# Side chains at the interface of a minibinder and a Schlafen protein

The starting design is a 94-residue minibinder that lies against a strand and the N-terminal loop of its target, a Schlafen AlbA-2 domain-containing protein from a viral metagenome. All structures and binding outcomes here are computer predictions, not measurements.

Target sequence: MTLFCQEPSEGNIEYKRNLEKFTRVKFEKYSTQLKYRIIEGNGKAIYIIGINDNGNVYGISKETISYTINLVNYISSNIDSYINYILKCKYLNKQFLIFSIVANFDIRTLPFICN

Starting design: MKKKYYAVIGFNSSSSEPVRIKFAKDKEEAEEIAEEFEEDGFDAVIILFQDEGNPIIEIEAYPNGFADFDDDDDDFVKVGKVTITAEDVLKALE

Co-folded model of the target and the binder:
């Protein structure tokens, strides 16, 4: 059930299978990952939830969509960024979310240490 | 028989057609389309697809700032909907 190519190692696109079993460790890890993607994308990154790293559609359940959006809001806020828009996509009875995340910070003066 | 093609998706919540999609067969064409979308005020994303586009893909767009976004309510406000069919993909790749 492959829809996308493998997640690029560089660039402004990040895949996540899901945000289940969300812990403080994952929160810090995902925030750091997303911040690097935003820097590489000159202030904008694409965050896709429901896709495996290899591009296969994993999907998110209808019941967890609001939870997922709330977590992405938390991650974005932690790195002084916000959700620009959300695309809810349906593919072969599965659904996944594409988030456009935009920085609130000026990337020209951005410190290179993620804290 | 997987084929690679690019989808360029543009979003503008202020437009009468808030979601645009065009397909491209290579990265250079996709980047040109994305620049055209940006010039028209659409925030563009390029996604590389690996499927022949046989399945129907439905895309529903929601603006940022929905503090109360609740996916349990199908009447919740969305700003656009686009459906991609296998015919759309085949036509774009001819």
């Amino acid at each position: 059930m492959t829809l996308f190519c493998q997640e690029p190692s560089e660039g402004n696109i990040e895949y996540k299978r899901n945000l289940e079993k969300f812990t403080r460790v994952k929160f810090e890890k995902y925030s750091t990952q997303l911040k690097y993607r935003i820097i590489e994308g000159n202030g904008k990154a694409i965050y896709i939830i429901g896709i495996n790293d290899n591009g296969n559609v994993y999907g998110i359940s209808k019941e967890t969509i609001s939870y997922t959006i709330n977590l992405v809001n938390y991650i974005s806020s932690n790195i002084d960024s916000y959700i620009n828009y959300i695309l809810k996509c349906k593919y072969l009875n599965k659904q996944f979310l594409i988030f456009s995340i935009v920085a609130n910070f000026d990337i020209r003066t951005l410190p290179f240490i993620c804290n | 028989m997987k084929k690679k093609y690019y989808a360029v998706i543009g979003f503008n919540s202020s437009s009468s057609e808030p979601v645009r999609i065009k397909f491209a067969k290579d990265k250079e064409e996709a980047e040109e389309i994305a620049e055209e979308f940006e010039e028209d005020g659409f925030d563009a994303v390029i996604i590389l697809f690996q499927d022949e586009g046989n399945p129907i893909i439905e895309i529903e767009a929601y603006p940022n700032g929905f503090a109360d976004f609740d996916d349990d309510d199908d009447d919740f406000v969305k700003v656009g909907k686009v459906t991609i069919t296998a015919e759309d993909v085949l036509k774009a790749l001819e």

The binder's fourth strand pairs with the target's backbone at Ile86, Lys88 and Lys90. Its third strand runs from target Lys44 and Ile46 to the loop carrying Leu3, Phe4 and Cys5, while its first strand touches target Tyr85 and Leu87.

Each round applies a few swaps to the binder and compares the variant with the reference, the best design so far. Swaps carry forward only when a variant becomes the new reference.

## The third and fourth strands

Round 1. What does L48F+I56Q do to the starting design?

Result: The pair is predicted to be harmless, and the reference stays. Binder Phe48 rests on target Cys5 as leucine does, but without the backbone hydrogen bond. Binder position 56 only grazes target Lys90 and Tyr91, which may be why a polar side chain is tolerated.

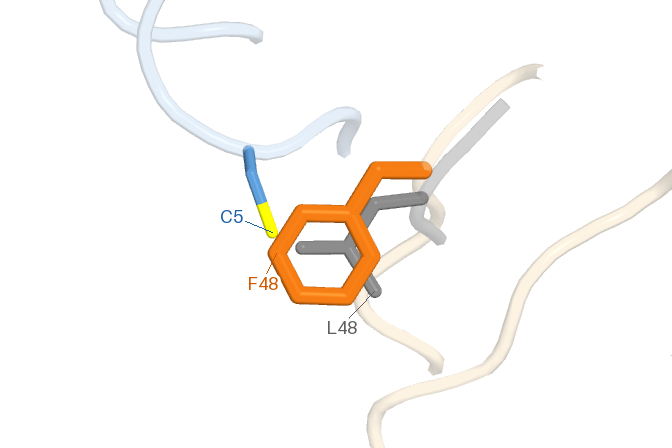
L48F beside target Cys5, with the old side chain gray, the new one orange and the target blue. Only one of the repeated predictions is pictured each time, with dashes for its possible hydrogen bonds; some don't hold up in repeat predictions, and the text doesn't count them.

Round 2. How does I47F+L48I+D72G compare?

Result: Predicted binding is about the same, so nothing is kept. Binder Phe47 reaches target Ile98 as well as Phe4. However, binder position 48 loses its backbone bond to target Cys5, and binder Ile9 leaves target Leu87, so the effects may cancel. Binder Gly72 has no lasting contact.

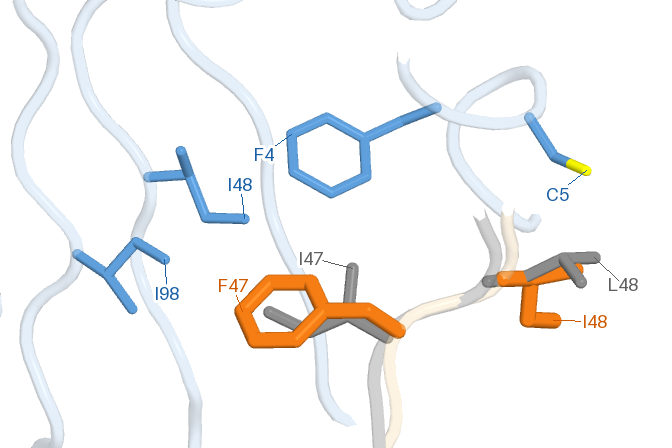
I47F+L48I with target Phe4, Cys5, Ile48 and Ile98.

Round 3. What follows from V45I+I47F+I57L?

Result: This variant is expected to be a stronger binder and becomes the reference. Binder position 45 moves from target Ile46 to Ile98. Binder Phe47 covers target Leu3 as well as Phe4, while binder Leu57 gives up Leu3 and keeps target Tyr91. Nearby, binder Phe11 takes over target Leu87 from binder Ile9. The hydrophobic side chains plausibly fit better as a set, though no single swap can be credited.

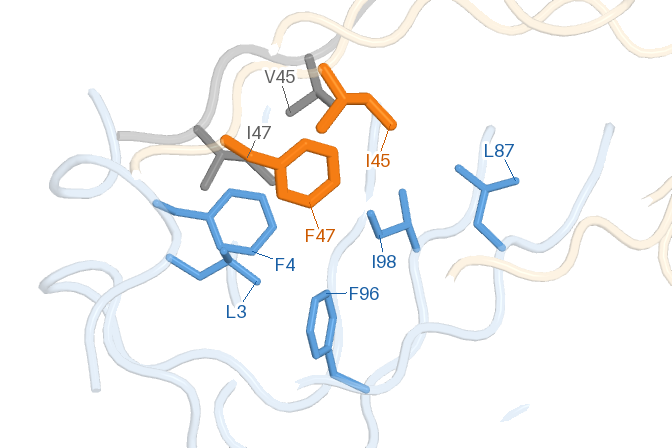
I47F+V45I among target Leu3, Phe4, Leu87, Phe96 and Ile98, with the old binder overlaid on the new pose.

Round 4. Does E60F+P63N change the prediction?

Result: There is no clear predicted gain or loss, and the reference stands. Binder Phe60 keeps the backbone bond to target Lys88 and lies against both Lys88 and Lys90, whose long side chains offer nonpolar surface. Binder position 63 still only brushes target Asn84 and Tyr85.

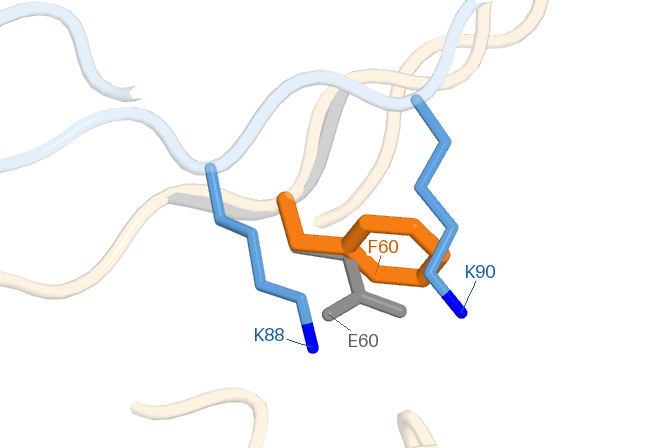
E60F with target Lys88 and Lys90.

Round 5. How does F47Q+F49K+D71S fare?

Result: It brings a large predicted loss and is dropped. The variant cannot be placed reliably on the target. In the reference, binder Phe47 covers target Leu3 and Phe4, and binder Phe49 meets target Leu3 and Tyr91. Polar replacements probably suit this greasy patch poorly. Binder Asp71, with no stable contact, is a less likely cause.

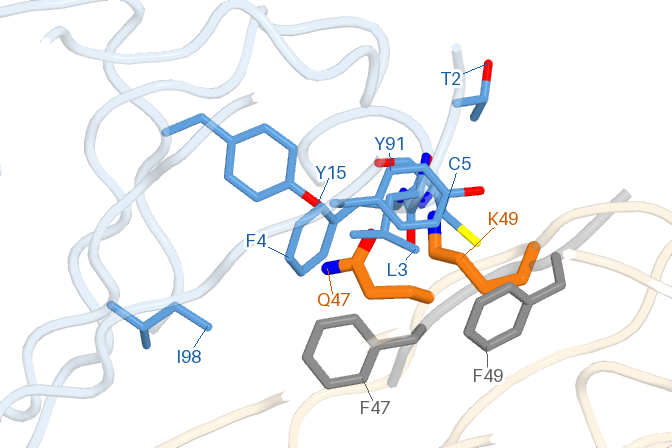
F47Q+F49K overlaid on the reference pose, near target Leu3, Phe4, Tyr91 and Ile98.

Round 6. What is the effect of F11D+E58S?

Result: The pair is predicted to be very harmful and is discarded, with no dependable bound structure to inspect. Binder Phe11 sits on target Tyr85 and Leu87 in the reference, where burying a charged aspartate would be costly. Binder Glu58 bonds to target Lys90 through its backbone, as serine also could, so suspicion falls mainly on F11D.

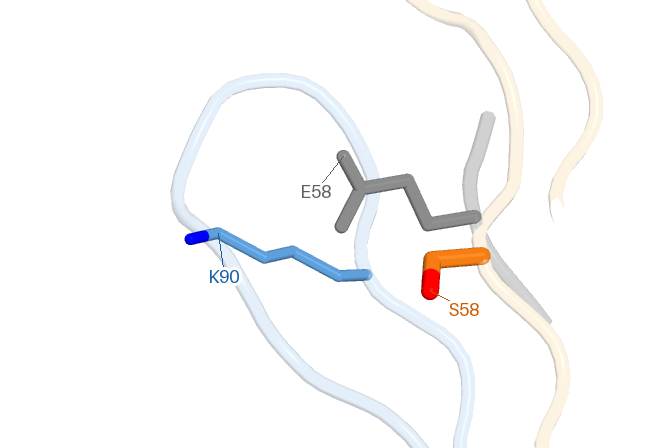
E58S beside target Lys90.

Round 7. Where does L57M+A61N+D71T leave the design?

Result: It is expected to be a much weaker binder, so the reference holds. Binder Met57 adds target Leu3 to its Tyr91 contact, binder Asn61 presses on target Leu87 where alanine hardly reaches, and binder position 71 stays unengaged. These added contacts do not explain the loss, although an amide against leucine may be unfavorable.

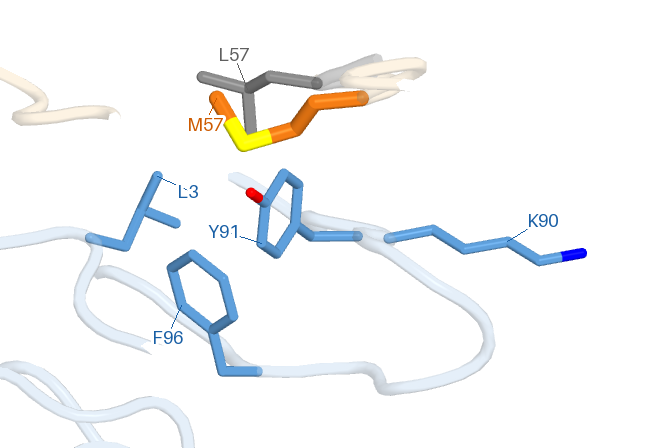
L57M with target Leu3, Lys90, Tyr91 and Phe96.

## The target's paired strand and its surroundings

Round 8. What happens with I59Y+Y62D+F69Y?

Result: The predicted loss is large, and the swaps are not kept. No reliable placement emerges. In the reference, binder Ile59 nestles against target Leu87 and Cys89, binder Tyr62 lies along target Lys88, and binder Phe69 meets target Ile65 and Ile69. Tyrosine may be too bulky at 59, but all three swaps alter packing residues.

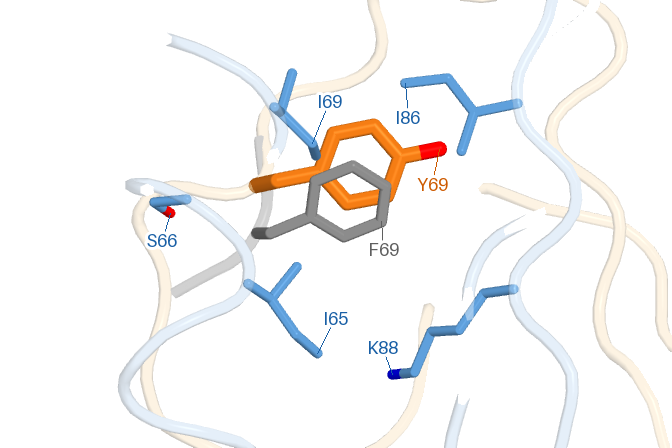
F69Y overlaid on the reference pose, with target Ile65, Ser66, Ile69, Ile86 and Lys88.

Round 9. Does E38Q+I56T+E58K make a difference?

Result: These swaps are predicted to be harmless, leaving the reference as it is. Binder position 38 loses its salt bridge to target Lys44, apparently at little cost, and binder Thr56 remains peripheral. Binder Lys58 keeps the backbone bond to target Lys90 despite the charge reversal, suggesting that the main chain matters most there.

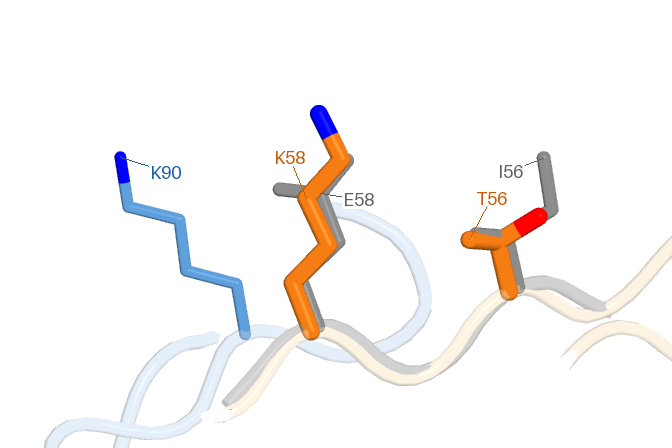
E58K+I56T near target Lys90.

Round 10. What comes of F11M+P63V?

Result: The pair is predicted to be helpful and gives a new reference. Binder Met11 covers target Tyr85 and Leu87 as phenylalanine does, and binder Val63, like proline, only skims target Asn84 and Tyr85. Elsewhere, binder Ser13 gains a hydrogen bond to target Asn84, and binder Phe47 and Phe76 reach target Phe96 and Ile83 respectively, while contacts with target Cys5 and Ile65 lapse. A flexible methionine or a strand freed of proline may let the binder settle better.

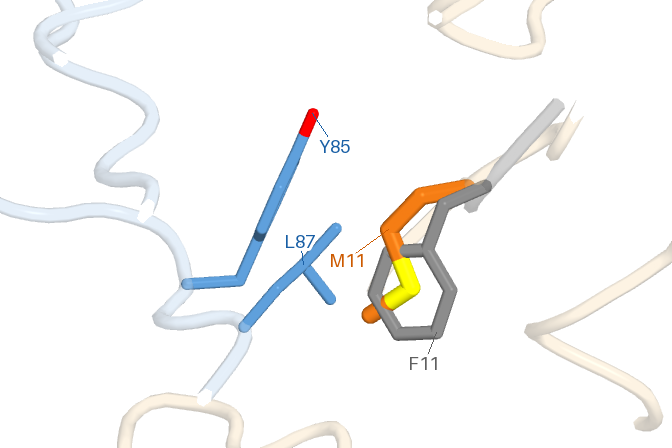
F11M with target Tyr85 and Leu87.

## The target's N-terminal loop and the binder's strands

Round 11. How does the design respond to F47W+E60M+N64Q?

Result: A much weaker binder is expected, and the reference is unchanged. The variant has no trustworthy bound structure. Binder Phe47 sits among target Leu3, Phe4, Phe96 and Ile98, where tryptophan may not fit. Binder Glu60 and Asn64 also hydrogen-bond to the target's backbone, so their swaps could contribute.

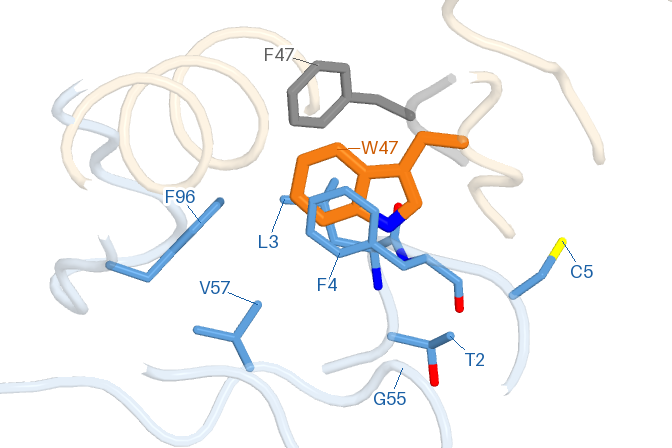
F47W overlaid on the reference pose, near target Leu3, Phe4, Cys5 and Phe96.

Round 12. What does L48F+E52K+A61Q bring?

Result: It brings a large predicted loss and is set aside. Binder Phe48 spreads over target Thr2 through Cys5, and binder position 52 stays free. Binder Gln61 pushes against target Leu87, while binder Asn64 loses its backbone bond to target Asn84. As in round 7, a larger polar residue replaces binder Ala61, and it may pry the paired strands apart.

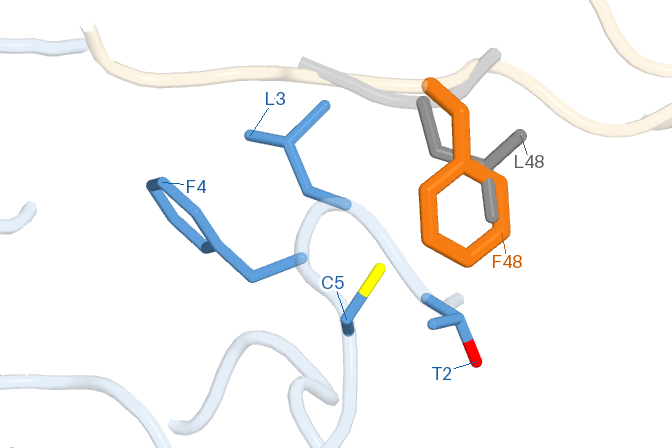
L48F with target Thr2, Leu3, Phe4 and Cys5.

Round 13. How does I46A+F47Y measure up?

Result: The pair is predicted to be harmful and is not adopted. Binder Tyr47 retains target Leu3, Phe4 and Ile98 but loses Phe96, perhaps because its hydroxyl suits the hydrophobic pocket poorly. Binder position 46 scarcely meets the target, though shrinking it could loosen the binder's own fold.

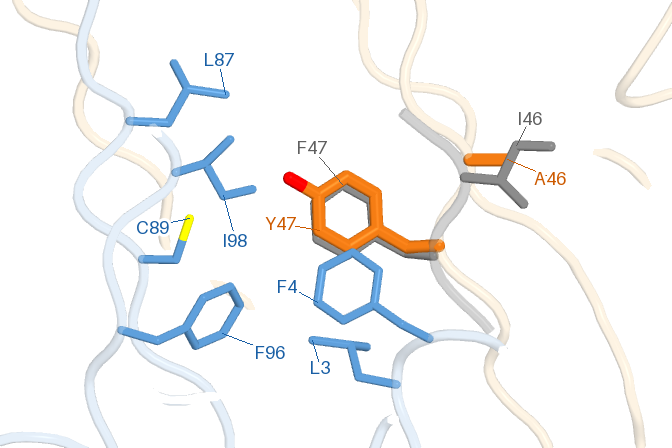
F47Y+I46A with target Leu3, Phe4, Leu87, Cys89, Phe96 and Ile98.

## Around target Tyr85, Lys88 and Tyr91

Round 14. What is the outcome of E52Q+V63L?

Result: This is expected to be a weaker binder, so the reference remains. Binder position 52 still has no steady partner, and binder Leu63 touches target Asn84 and Tyr85 as lightly as valine does. Binder Phe47 slips off target Phe96, but the swapped residues' own contacts offer no explanation.

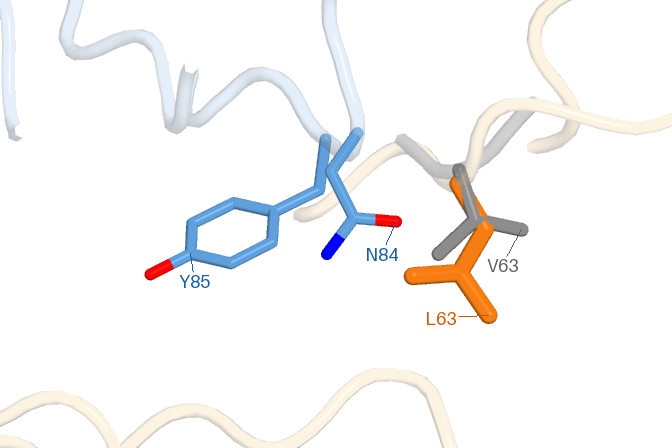
V63L beside target Asn84 and Tyr85.

Round 15. Does I56T+Y62E shift the balance?

Result: Predicted binding hardly moves, and neither swap is kept. Binder Glu62 preserves the backbone bond to target Ile86 and adds a salt bridge to target Lys88, while binder Thr56 stays marginal. Binder Leu57 gains target Leu3 as binder Phe47 loses target Phe96. The new charge pair may add little because water competes for both partners.

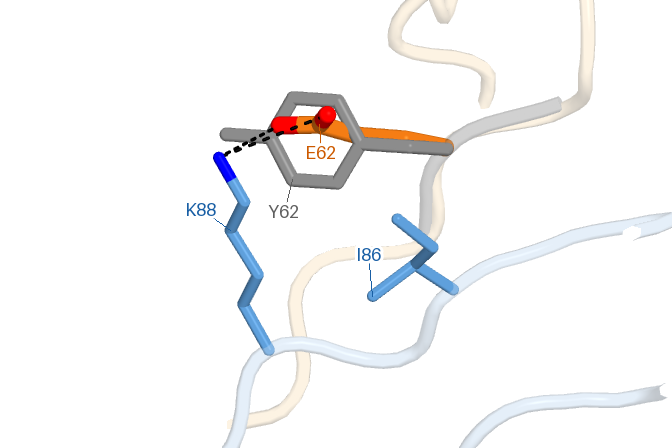
Y62E with target Ile86 and Lys88.

Round 16. How does D43E+F49L+D73E perform?

Result: It yields a predicted gain and becomes the reference. The longer binder Glu43 gives up the salt bridge to target Lys44, keeps Tyr85, and now lies on Ile46 and hydrogen-bonds to Ser100. Binder Leu49 withdraws from target Tyr91 and only grazes Leu3. Meanwhile, binder Asp51 gains a hydrogen bond to target Tyr91, and binder Glu60 a salt bridge to target Lys88. Binder position 73 remains uninvolved, so the rearrangement around 43 or 49 seems the likelier cause.

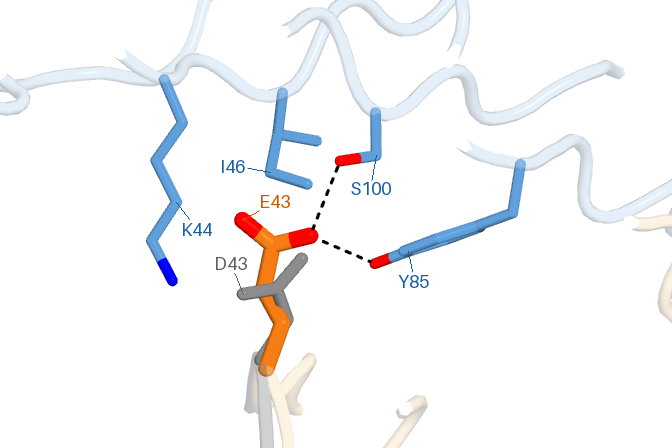
D43E with target Lys44, Ile46, Tyr85 and Ser100.

Round 17. What results from E43D+L48I+E60T?

Result: Together they are predicted to be harmless, and the reference stays. Binder Asp43 regains target Lys44 but releases Ile46 and Ser100. Binder Ile48 adds packing on target Leu3, Phe4 and Cys5, while binder Thr60 keeps only the backbone bond to target Lys88. Either these effects offset one another or glutamate at 43 is not essential.

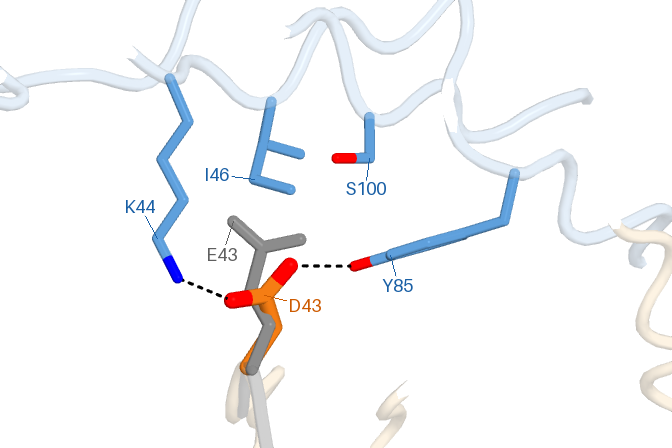
E43D with target Lys44, Ile46, Tyr85 and Ser100.

Round 18. What does M11I+E38Q+D51N do?

Result: The set is predicted to be very harmful and is dropped. Binder Asn51 loses aspartate's hydrogen bond to target Tyr91 and its packing on Tyr91 and Leu92. Binder Ile11 still meets target Tyr85 and Leu87, though its branched shape may fit differently, and binder Glu43 shifts from target Ile46 to Lys44. Since E38Q is tolerated in round 9, the other swaps are likelier causes.

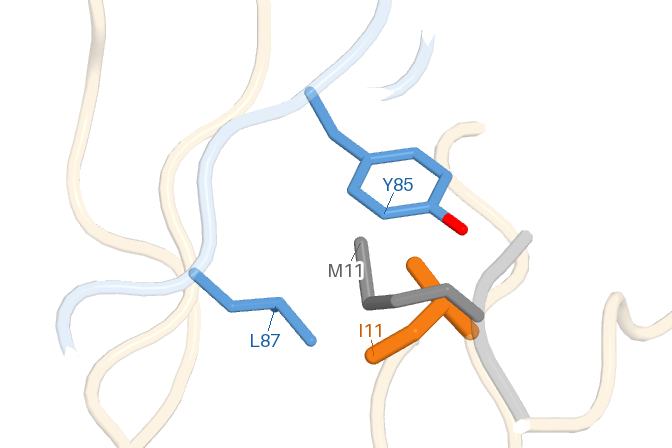
M11I with target Tyr85 and Leu87.

## The whole interface

The best design comes from round 16 and carries F11M+D43E+V45I+I47F+F49L+I57L+P63V+D73E. It is expected to be a much stronger binder than the start, and its interface is modelled with confidence.

Final design: MKKKYYAVIGMNSSSSEPVRIKFAKDKEEAEEIAEEFEEDGFEAIIFLLQDEGNPILEIEAYVNGFADFDDDEDDFVKVGKVTITAEDVLKALE

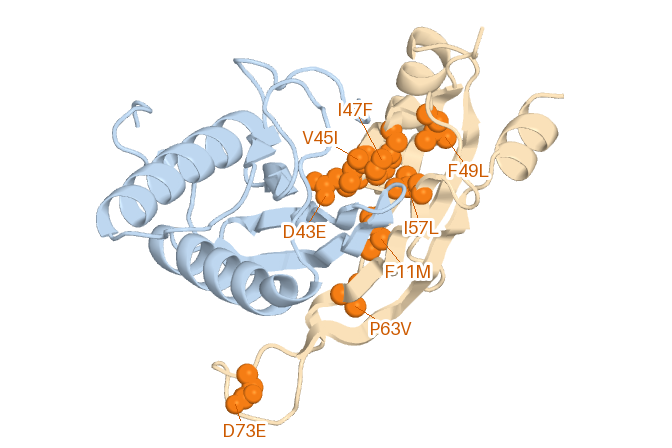
The final complex, with the target pale blue, the binder pale orange and side chains that differ from the start as orange spheres.

The predictions favor a binder that pairs a strand with the target's backbone and covers the neighboring hydrophobic surface. Binder positions 56, 58, 60 and 62 supply the pairing and tolerate several kinds of side chain. The packing is more selective: it favors binder Phe47 on target Leu3, Phe4 and Ile98, binder Met11 on target Tyr85 and Leu87, and aliphatic residues at binder positions 45, 57 and 59. At the edges, the favored designs carry acidic residues at binder positions 43 and 51, hydrogen-bonded to target Tyr85 and Tyr91 respectively.

Because the swaps come in groups, advice on any one position is an inference. Within that limit, the predictions argue against polar or charged residues at binder positions 11, 47 and 49, tyrosine or tryptophan at 47, and a bulky ring at 59. They also favor keeping binder Met11 and Asp51 together, and leaving binder Ala61 small.